# Design review: a minibinder against a bacterial HNH endonuclease

The starting design was an 81-residue minibinder that set one helix and three strands against a bacterial HNH endonuclease.

Target sequence: MYAEKVNSNKKWSWQDVEGAENLTAKQRKQIKELAVNSGEIPTINMKQGTKYPDFKEADVIYKVDGKPVIKDLPESLWTKTDKEQFKWLDSQLPDGIRPEGYTWHHSEVSGKMELVEFGIHNSTWHTGGRAPGNWANAPR

Starting design: SLEEERQRRLEIIKKIGKRIALRIYEEHYGPVDLEDVKIDVSAEEDRDENGNKVYSVVAEVMVKNEEGDPSHVFIDFTIRA

A model of the two together, with the target as the first chain:
């Protein structure tokens, strides 16, 4: 079931969704719309007047001591690969280990990285720091 | 036949749609390696608000990159006939 795959916060493919692998892109989009409209998956709004997702508002950012985990990536790492950036970011967590089911989102604010639930982050139409003209635009 | 010509045109529109979808994706999320991208496209004939023929396109962009990139996103747009 689609919502189940998104909410698992694990990698998935349409082959893993019974009856959906042979559907068209339009039909698959309708499945996503139904899941959002029913409340089965989170709704992600864009920040006022922008195309940047408000993951904080949606309460999908990992919390330590009740506070969303948002880290400042050192400027020397801004144009490095995801692997290099995420290795450093993970080292800044209390245990040095990224919690399962989360990934790092490049926010639109220079250097600001948000630790967001994997499923909704990867299925949300959005933009961020990696986009052309932004602080992290470089090969991943 | 007329139906064969319609289907051939829809296939052309789908190819154009894939290129547009990739451009829109990279404009929002940054560059992506084409080897890591699969794009499925639905296209159908439609009319705009003035009655002009257009093609309504829904593209699903699926990226194998499992870190920071959106890997299951939908992009909608029209292509003028």
């Amino acid at each position: 079931m689609y919502a189940e795959k998104v909410n698992s916060n694990k990698k998935w493919s349409w082959q893993d969704v019974e009856g959906a692998e042979n559907l068209t892109a339009k039909q698959r989009k309708q499945i996503k719309e139904l899941a959002v409209n029913s409340g089965e998956i989170p709704t992600i709004n864009m920040k006022q007047g922008t195309k940047y997702p408000d993951f904080k508002e949606a309460d999908v950012i990992y919390k330590v001591d009740g506070k969303p985990v948002i880290k400042d990536l050192p400027e020397s790492l801004w144009t490095k690969t995801d692997k290099e950036q995420f290795k450093w970011l993970d080292s800044q967590l209390p245990d040095g280990i990224r919690p399962e089911g989360y990934t790092w989102h490049h926010s639109e604010v220079s250097g600001k990285m948000e630790l967001v639930e994997f499923g909704i982050h990867n299925s949300t139409w959005h933009t961020g720091g990696r986009a052309p003209g932004n602080w992290a635009n470089a090969p991943r | 036949s007329l139906e064969e010509e319609r289907q051939r045109r829809l296939e052309i529109i789908k190819k154009i749609g894939k290129r547009i979808a990739l451009r829109i994706y990279e404009e929002h999320y940054g560059p992506v390696d084409l080897e890591d991208v699969k794009i499925d496209v639905s296209a159908e004939e439609d009319r705009d608000e003035n009655g002009n023929k257009v093609y309504s396109v829904v593209a699903e962009v699926m990226v194998k990159n499992e870190e920071g990139d959106p890997s299951h996103v939908f992009i909608d747009f029209t292509i003028r006939a």

The binder's first helix and third strand gathered around target Trp125, and that strand also made backbone hydrogen bonds with target Asn122. Acidic side chains on the strands faced a basic target helix carrying Lys26, Arg28 and Lys29. All structures and effects described here were computed, and none has been confirmed by experiment.

Round 1. The predicted interface for p.Ile24Met was about as good as that of the running best, the starting design. Ile24, on the binder's helix, had rested against target Trp125, whereas the more flexible methionine only grazed the ring. Loosening this contact seemed to cost little.

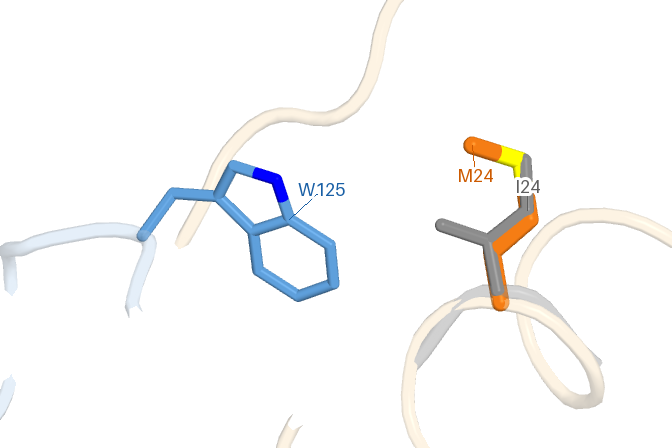
The p.Ile24Met site beside target Trp125, with the old side chain in gray, the new one in orange and the target in blue. Dashes in these pictures mark polar contacts in a single prediction; some don't hold up in repeat predictions, and the text doesn't count them.

Round 2. The p.His72Gln form was predicted to perform on a par with the running best. Glutamine at this third-strand position lost histidine's hydrogen bond to the backbone of target Trp12. It kept the packing against Trp12 and the backbone pairing with target Asn122, which suggested that the lost bond was dispensable.

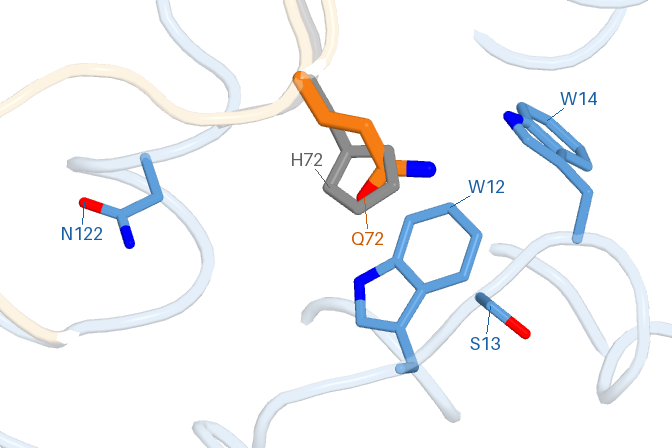
The p.His72Gln site with target Trp12, Trp14 and Asn122.

Round 3. When p.Tyr29Trp + p.Asp76Glu was modeled, the complex was essentially unaffected. On the binder's helix, the bulkier Trp29 kept tyrosine's contacts with target His126 but gave up those with Trp125 and Arg140. On the third strand, Glu76 preserved the salt bridge to target Lys29.

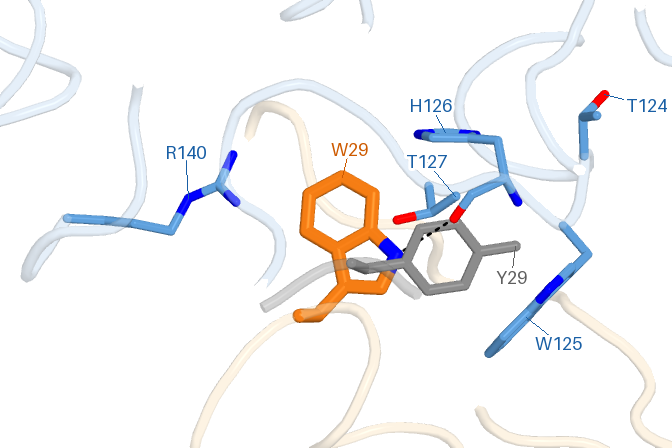
The p.Tyr29Trp site with target Trp125, His126 and Arg140.

Round 4. Predicted affinity for p.Asp76Glu alone was about unaltered. The longer acid still paired with target Lys29 but also approached the like charge of target Glu33. Binder Glu66 and Glu67 lost their salt bridges in the loop, with no evident penalty.

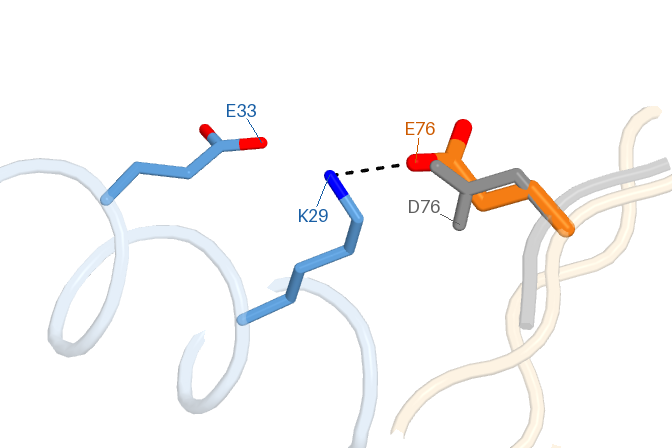
The p.Asp76Glu site with target Lys29 and Glu33.

Round 5. The computed interface for p.Met62Gln + p.Glu66Asp was likely equal to that of the running best. Binder position 62, on the second strand, only brushed target Trp14 with either side chain. In the loop, the shorter Asp66 retained the salt bridge to target Lys11 but no longer lay against it.

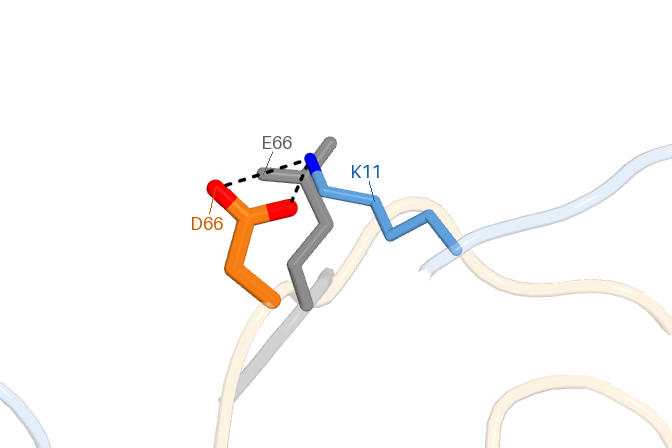
The p.Glu66Asp site with target Lys11.

Round 6. The p.Glu26Asp + p.Asp76Asn form performed on a par with the running best in the prediction. Binder position 26, on the helix, stayed at the fringe of target Pro132. Neutral Asn76 still leaned on target Lys29 without the salt bridge, so a charge there appeared unnecessary.

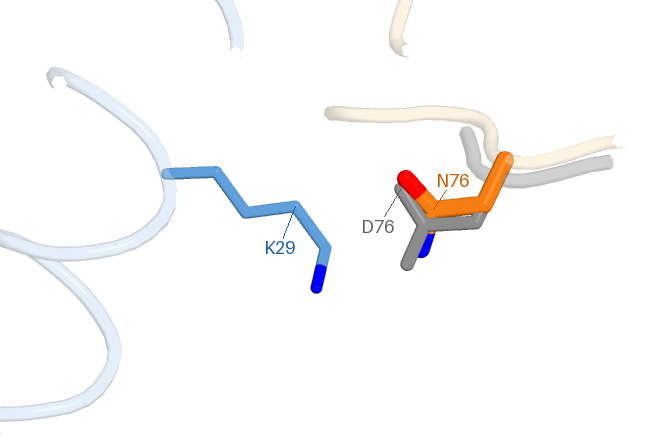
The p.Asp76Asn site with target Lys29.

Round 7. Modeling p.Glu66Asp by itself left the complex about as stable as before. This time the aspartate lost both the packing and the salt bridge with target Lys11, and merely skimmed that residue, Phe118 and Asn122. Taken with round 5, this implied that the bridge contributed little.

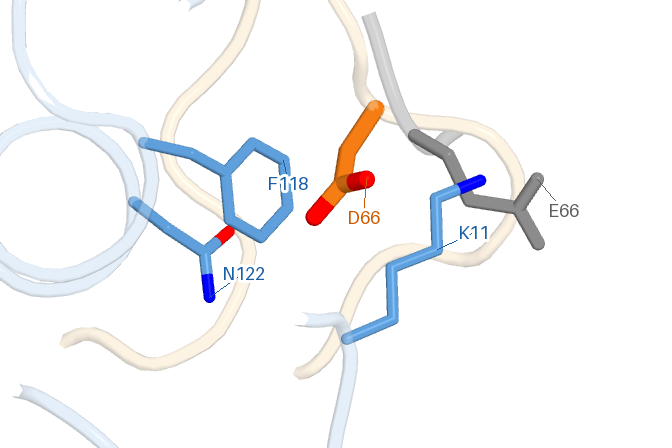
The p.Glu66Asp site with target Lys11, Phe118 and Asn122.

Round 8. Expected affinity for p.Tyr25Arg + p.Asp40Leu was essentially unchanged. On the binder's helix, Arg25 had as little contact with target Trp125 as tyrosine had. On the first strand, Leu40 exchanged a salt bridge with target Arg28 for packing against Thr24, Ala25 and Arg28. The added nonpolar contact may have offset the lost charge pair.

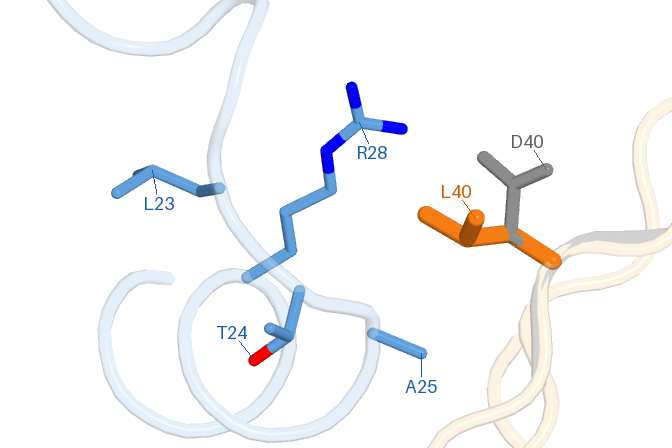
The p.Asp40Leu site with target Thr24, Ala25 and Arg28.

Round 9. The predicted interface for p.Glu60Val + p.Ser71Asn was far worse than that of the running best, and the variant could not be placed reliably on the target. Glu60, on the binder's second strand, had packed against and hydrogen-bonded to target Trp14 while pairing with Arg28. Binder Ser71, on the third strand, had held target Asn122 through both backbone and side chain. Valine cannot supply glutamate's polar bonds, and asparagine may have been too large for serine's place, but neither mutation was tested alone.

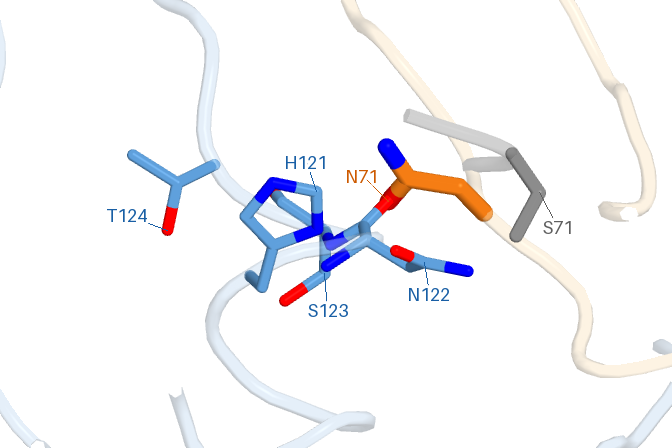
The p.Ser71Asn site, laid onto the earlier design's pose, with target His121, Asn122, Ser123 and Thr124.

Round 10. The p.Val73Ile form was predicted to match the running best. Valine on the binder's third strand had contacted target Trp125, and isoleucine extended that contact to Ser123 and Thr124. There was apparently room for an extra methyl group, though no reward for it.

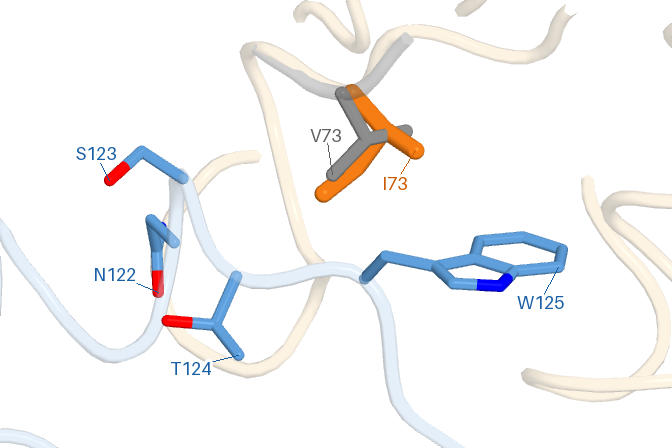
The p.Val73Ile site with target Ser123, Thr124 and Trp125.

Round 11. With p.Glu27Tyr + p.Met62Ile, the modeled complex was neither stabilized nor destabilized. Tyr27 on the binder's helix settled against target Pro132, which glutamate had hardly reached, while binder Ile62 remained marginal to target Trp14. The loop's salt bridges to target Lys11 and Arg98 were lost. The starting design remained the running best.

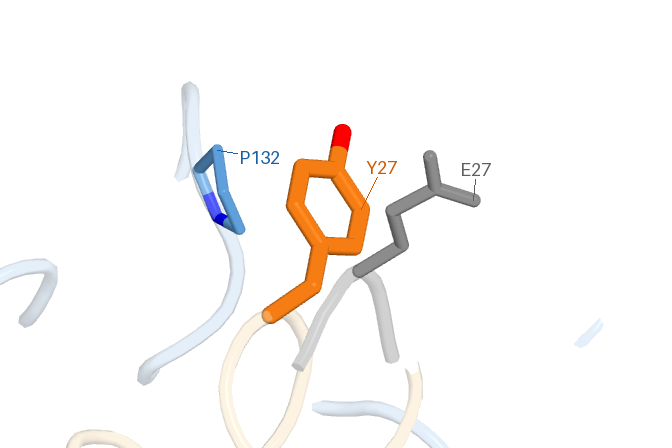
The p.Glu27Tyr site with target Pro132.

Round 12. Predicted affinity for p.Pro70Met + p.His72Met was improved, and both third-strand mutations were carried forward. Binder Pro70 had lain against target Asn122 and His126, whereas Met70 reached Lys11, Phe118 and Asn122. Binder Met72 dropped the hydrogen bond to target Trp12 but packed against both Trp12 and Trp14, keeping its backbone pairing with Asn122, although binder Ser71 lost its own. Flexible, nonpolar methionine fits well against aromatic rings, which plausibly explained the gain, but neither mutation could be credited separately.

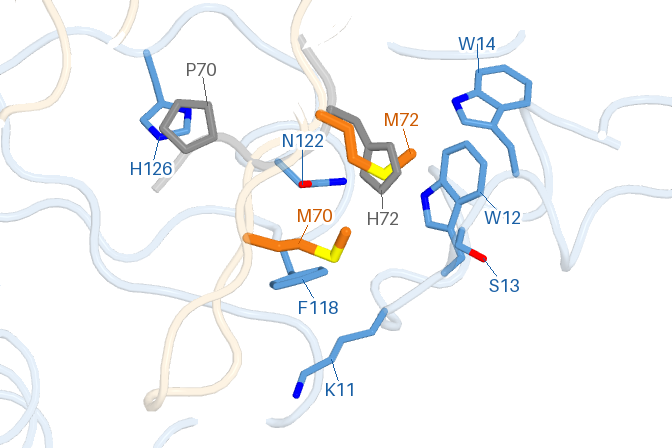
The p.Pro70Met + p.His72Met sites with target Lys11, Trp12, Trp14, Phe118, Asn122 and His126.

Round 13. The p.Tyr29Lys form was predicted to perform better than the running best, and replaced it. Binder Lys29 kept tyrosine's packing on target Trp125 and its backbone bond to Arg140, and hydrogen-bonded to the His126 side chain instead of that residue's backbone. Elsewhere, binder Tyr25 closed onto target Trp125 and binder Asp69 bonded to target Thr103. These adjustments may have outweighed placing a positive charge near target Arg140.

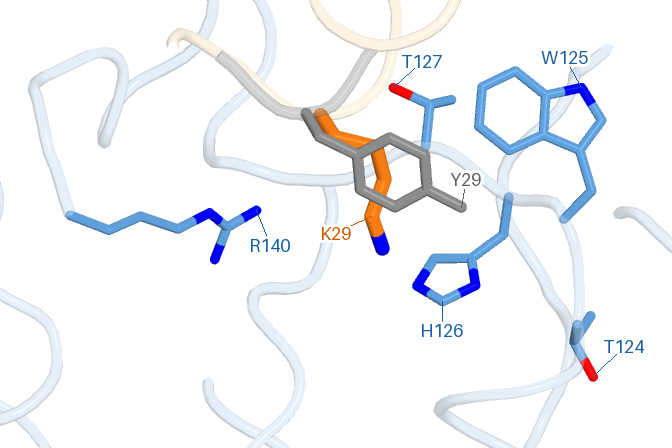
The p.Tyr29Lys site with target Trp125, His126 and Arg140.

Round 14. When p.Lys29Glu + p.Ala59Met was modeled, the complex was about as stable as with the running best, which was kept. Binder Glu29 packed against target Trp125 and His126, bonded to the backbone of His126 and Thr127, and removed the like-charge approach to Arg140. However, binder His28 lost its bond to target Thr127. Position 59, on the second strand, still scarcely met target Ala25. Tolerance of the charge reversal suggested that lysine's advantage came from a slender, polar chain more than from its positive charge.

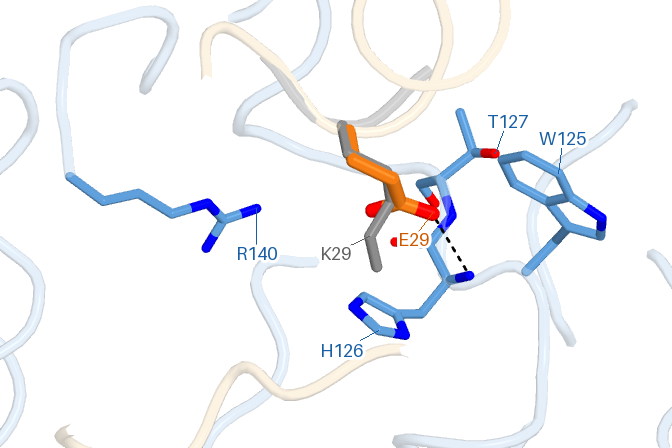
The p.Lys29Glu site with target Trp125, His126, Thr127 and Arg140.

Round 15. Computed affinity for p.Lys64Asn was about unaltered. The lysine, on the binder's second strand, had no consistent partner, while asparagine hydrogen-bonded to target Lys11. Binder Met70, only loosely engaged in the running best, regained its packing on target Lys11 and Phe118. The contacts did not explain why no gain followed.

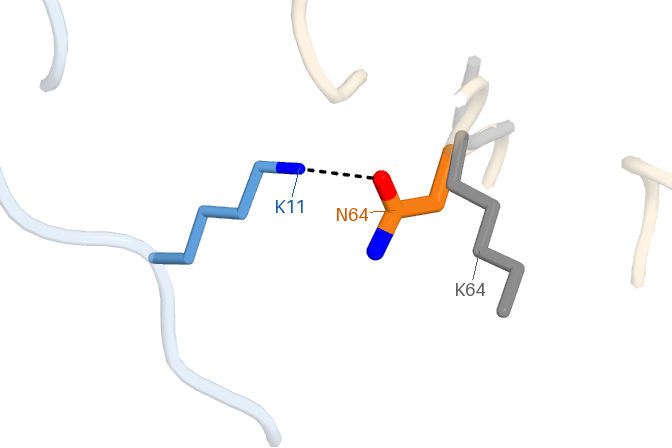
The p.Lys64Asn site with target Lys11.

Round 16. The predicted interface for p.Met70Val + p.Phe74Asp was worse than that of the running best. Binder Val70 contacted target Phe118 and made a backbone bond to Asn122. On the same strand, Phe74 had spread across target Arg28, Lys29 and Lys32, whereas Asp74 lost Arg28 and formed a salt bridge with Lys32. The long hydrocarbon stems of these basic residues may prefer a broad ring to a small acid, though the valine could also have been responsible.

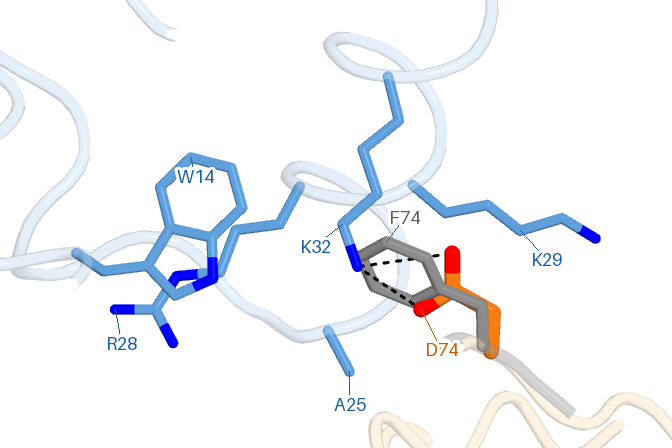
The p.Phe74Asp site with target Arg28, Lys29 and Lys32.

Round 17. The p.Glu26Met + p.Lys64Asn form was expected to perform on a par with the running best. Binder Met26 stayed as peripheral to target Pro132 as glutamate had been. Binder Asn64 again bonded to target Lys11, now packing against it too, and Met70 engaged the target more closely. As in round 15, the extra contacts brought no clear benefit.

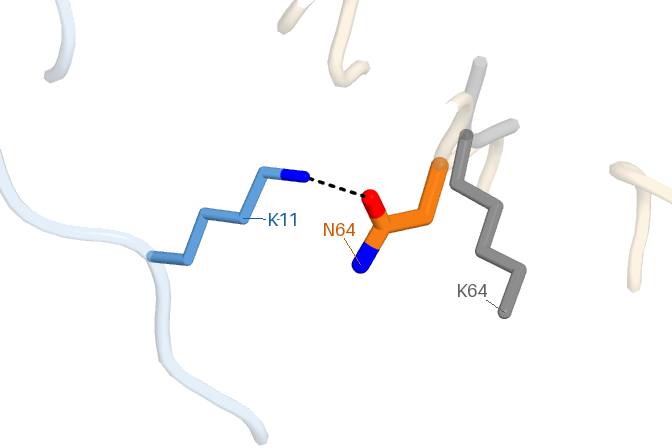
The p.Lys64Asn site in the double mutant, with target Lys11.

The best design overall came from round 13 and carried p.Tyr29Lys + p.Pro70Met + p.His72Met. Its interface was predicted with confidence and was computed to be far better than that of the start.

Final design: SLEEERQRRLEIIKKIGKRIALRIYEEHKGPVDLEDVKIDVSAEEDRDENGNKVYSVVAEVMVKNEEGDMSMVFIDFTIRA

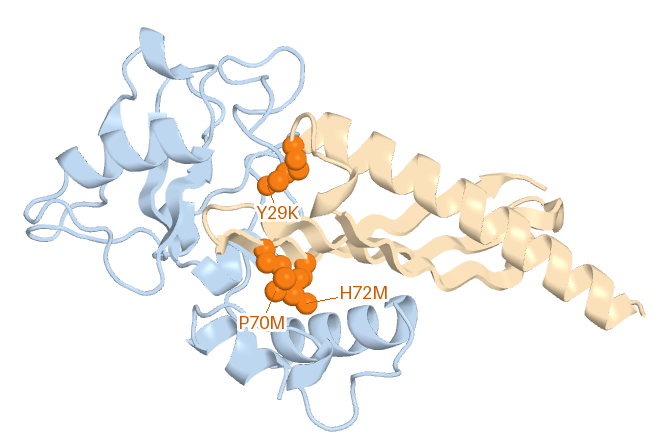
The final complex, with the target in pale blue, the binder in pale orange and the side chains from p.Tyr29Lys + p.Pro70Met + p.His72Met as orange spheres.

The predictions favored a binder that covered the target's aromatic residues. Binder Ile24, Tyr25, His28, Lys29, Val73 and Ile75 surrounded target Trp125, and position 29 appeared to prefer a flexible polar side chain of either charge to a ring. Methionines at binder positions 70 and 72 were favored as a pair, with Met72 spanning target Trp12 and Trp14 and pairing its backbone with Asn122.

The predictions also favored keeping binder Glu60 against target Trp14 and Arg28, the small Ser71 beside target Asn122, and the Phe74 ring across the basic helix, although the evidence for each came from a double mutant. The combinations to avoid were p.Glu60Val + p.Ser71Asn and p.Met70Val + p.Phe74Asp. Salt bridges from binder positions 40, 66 and 76 each seemed expendable, and added contacts at positions 27, 64 and 73 offered no predicted gain.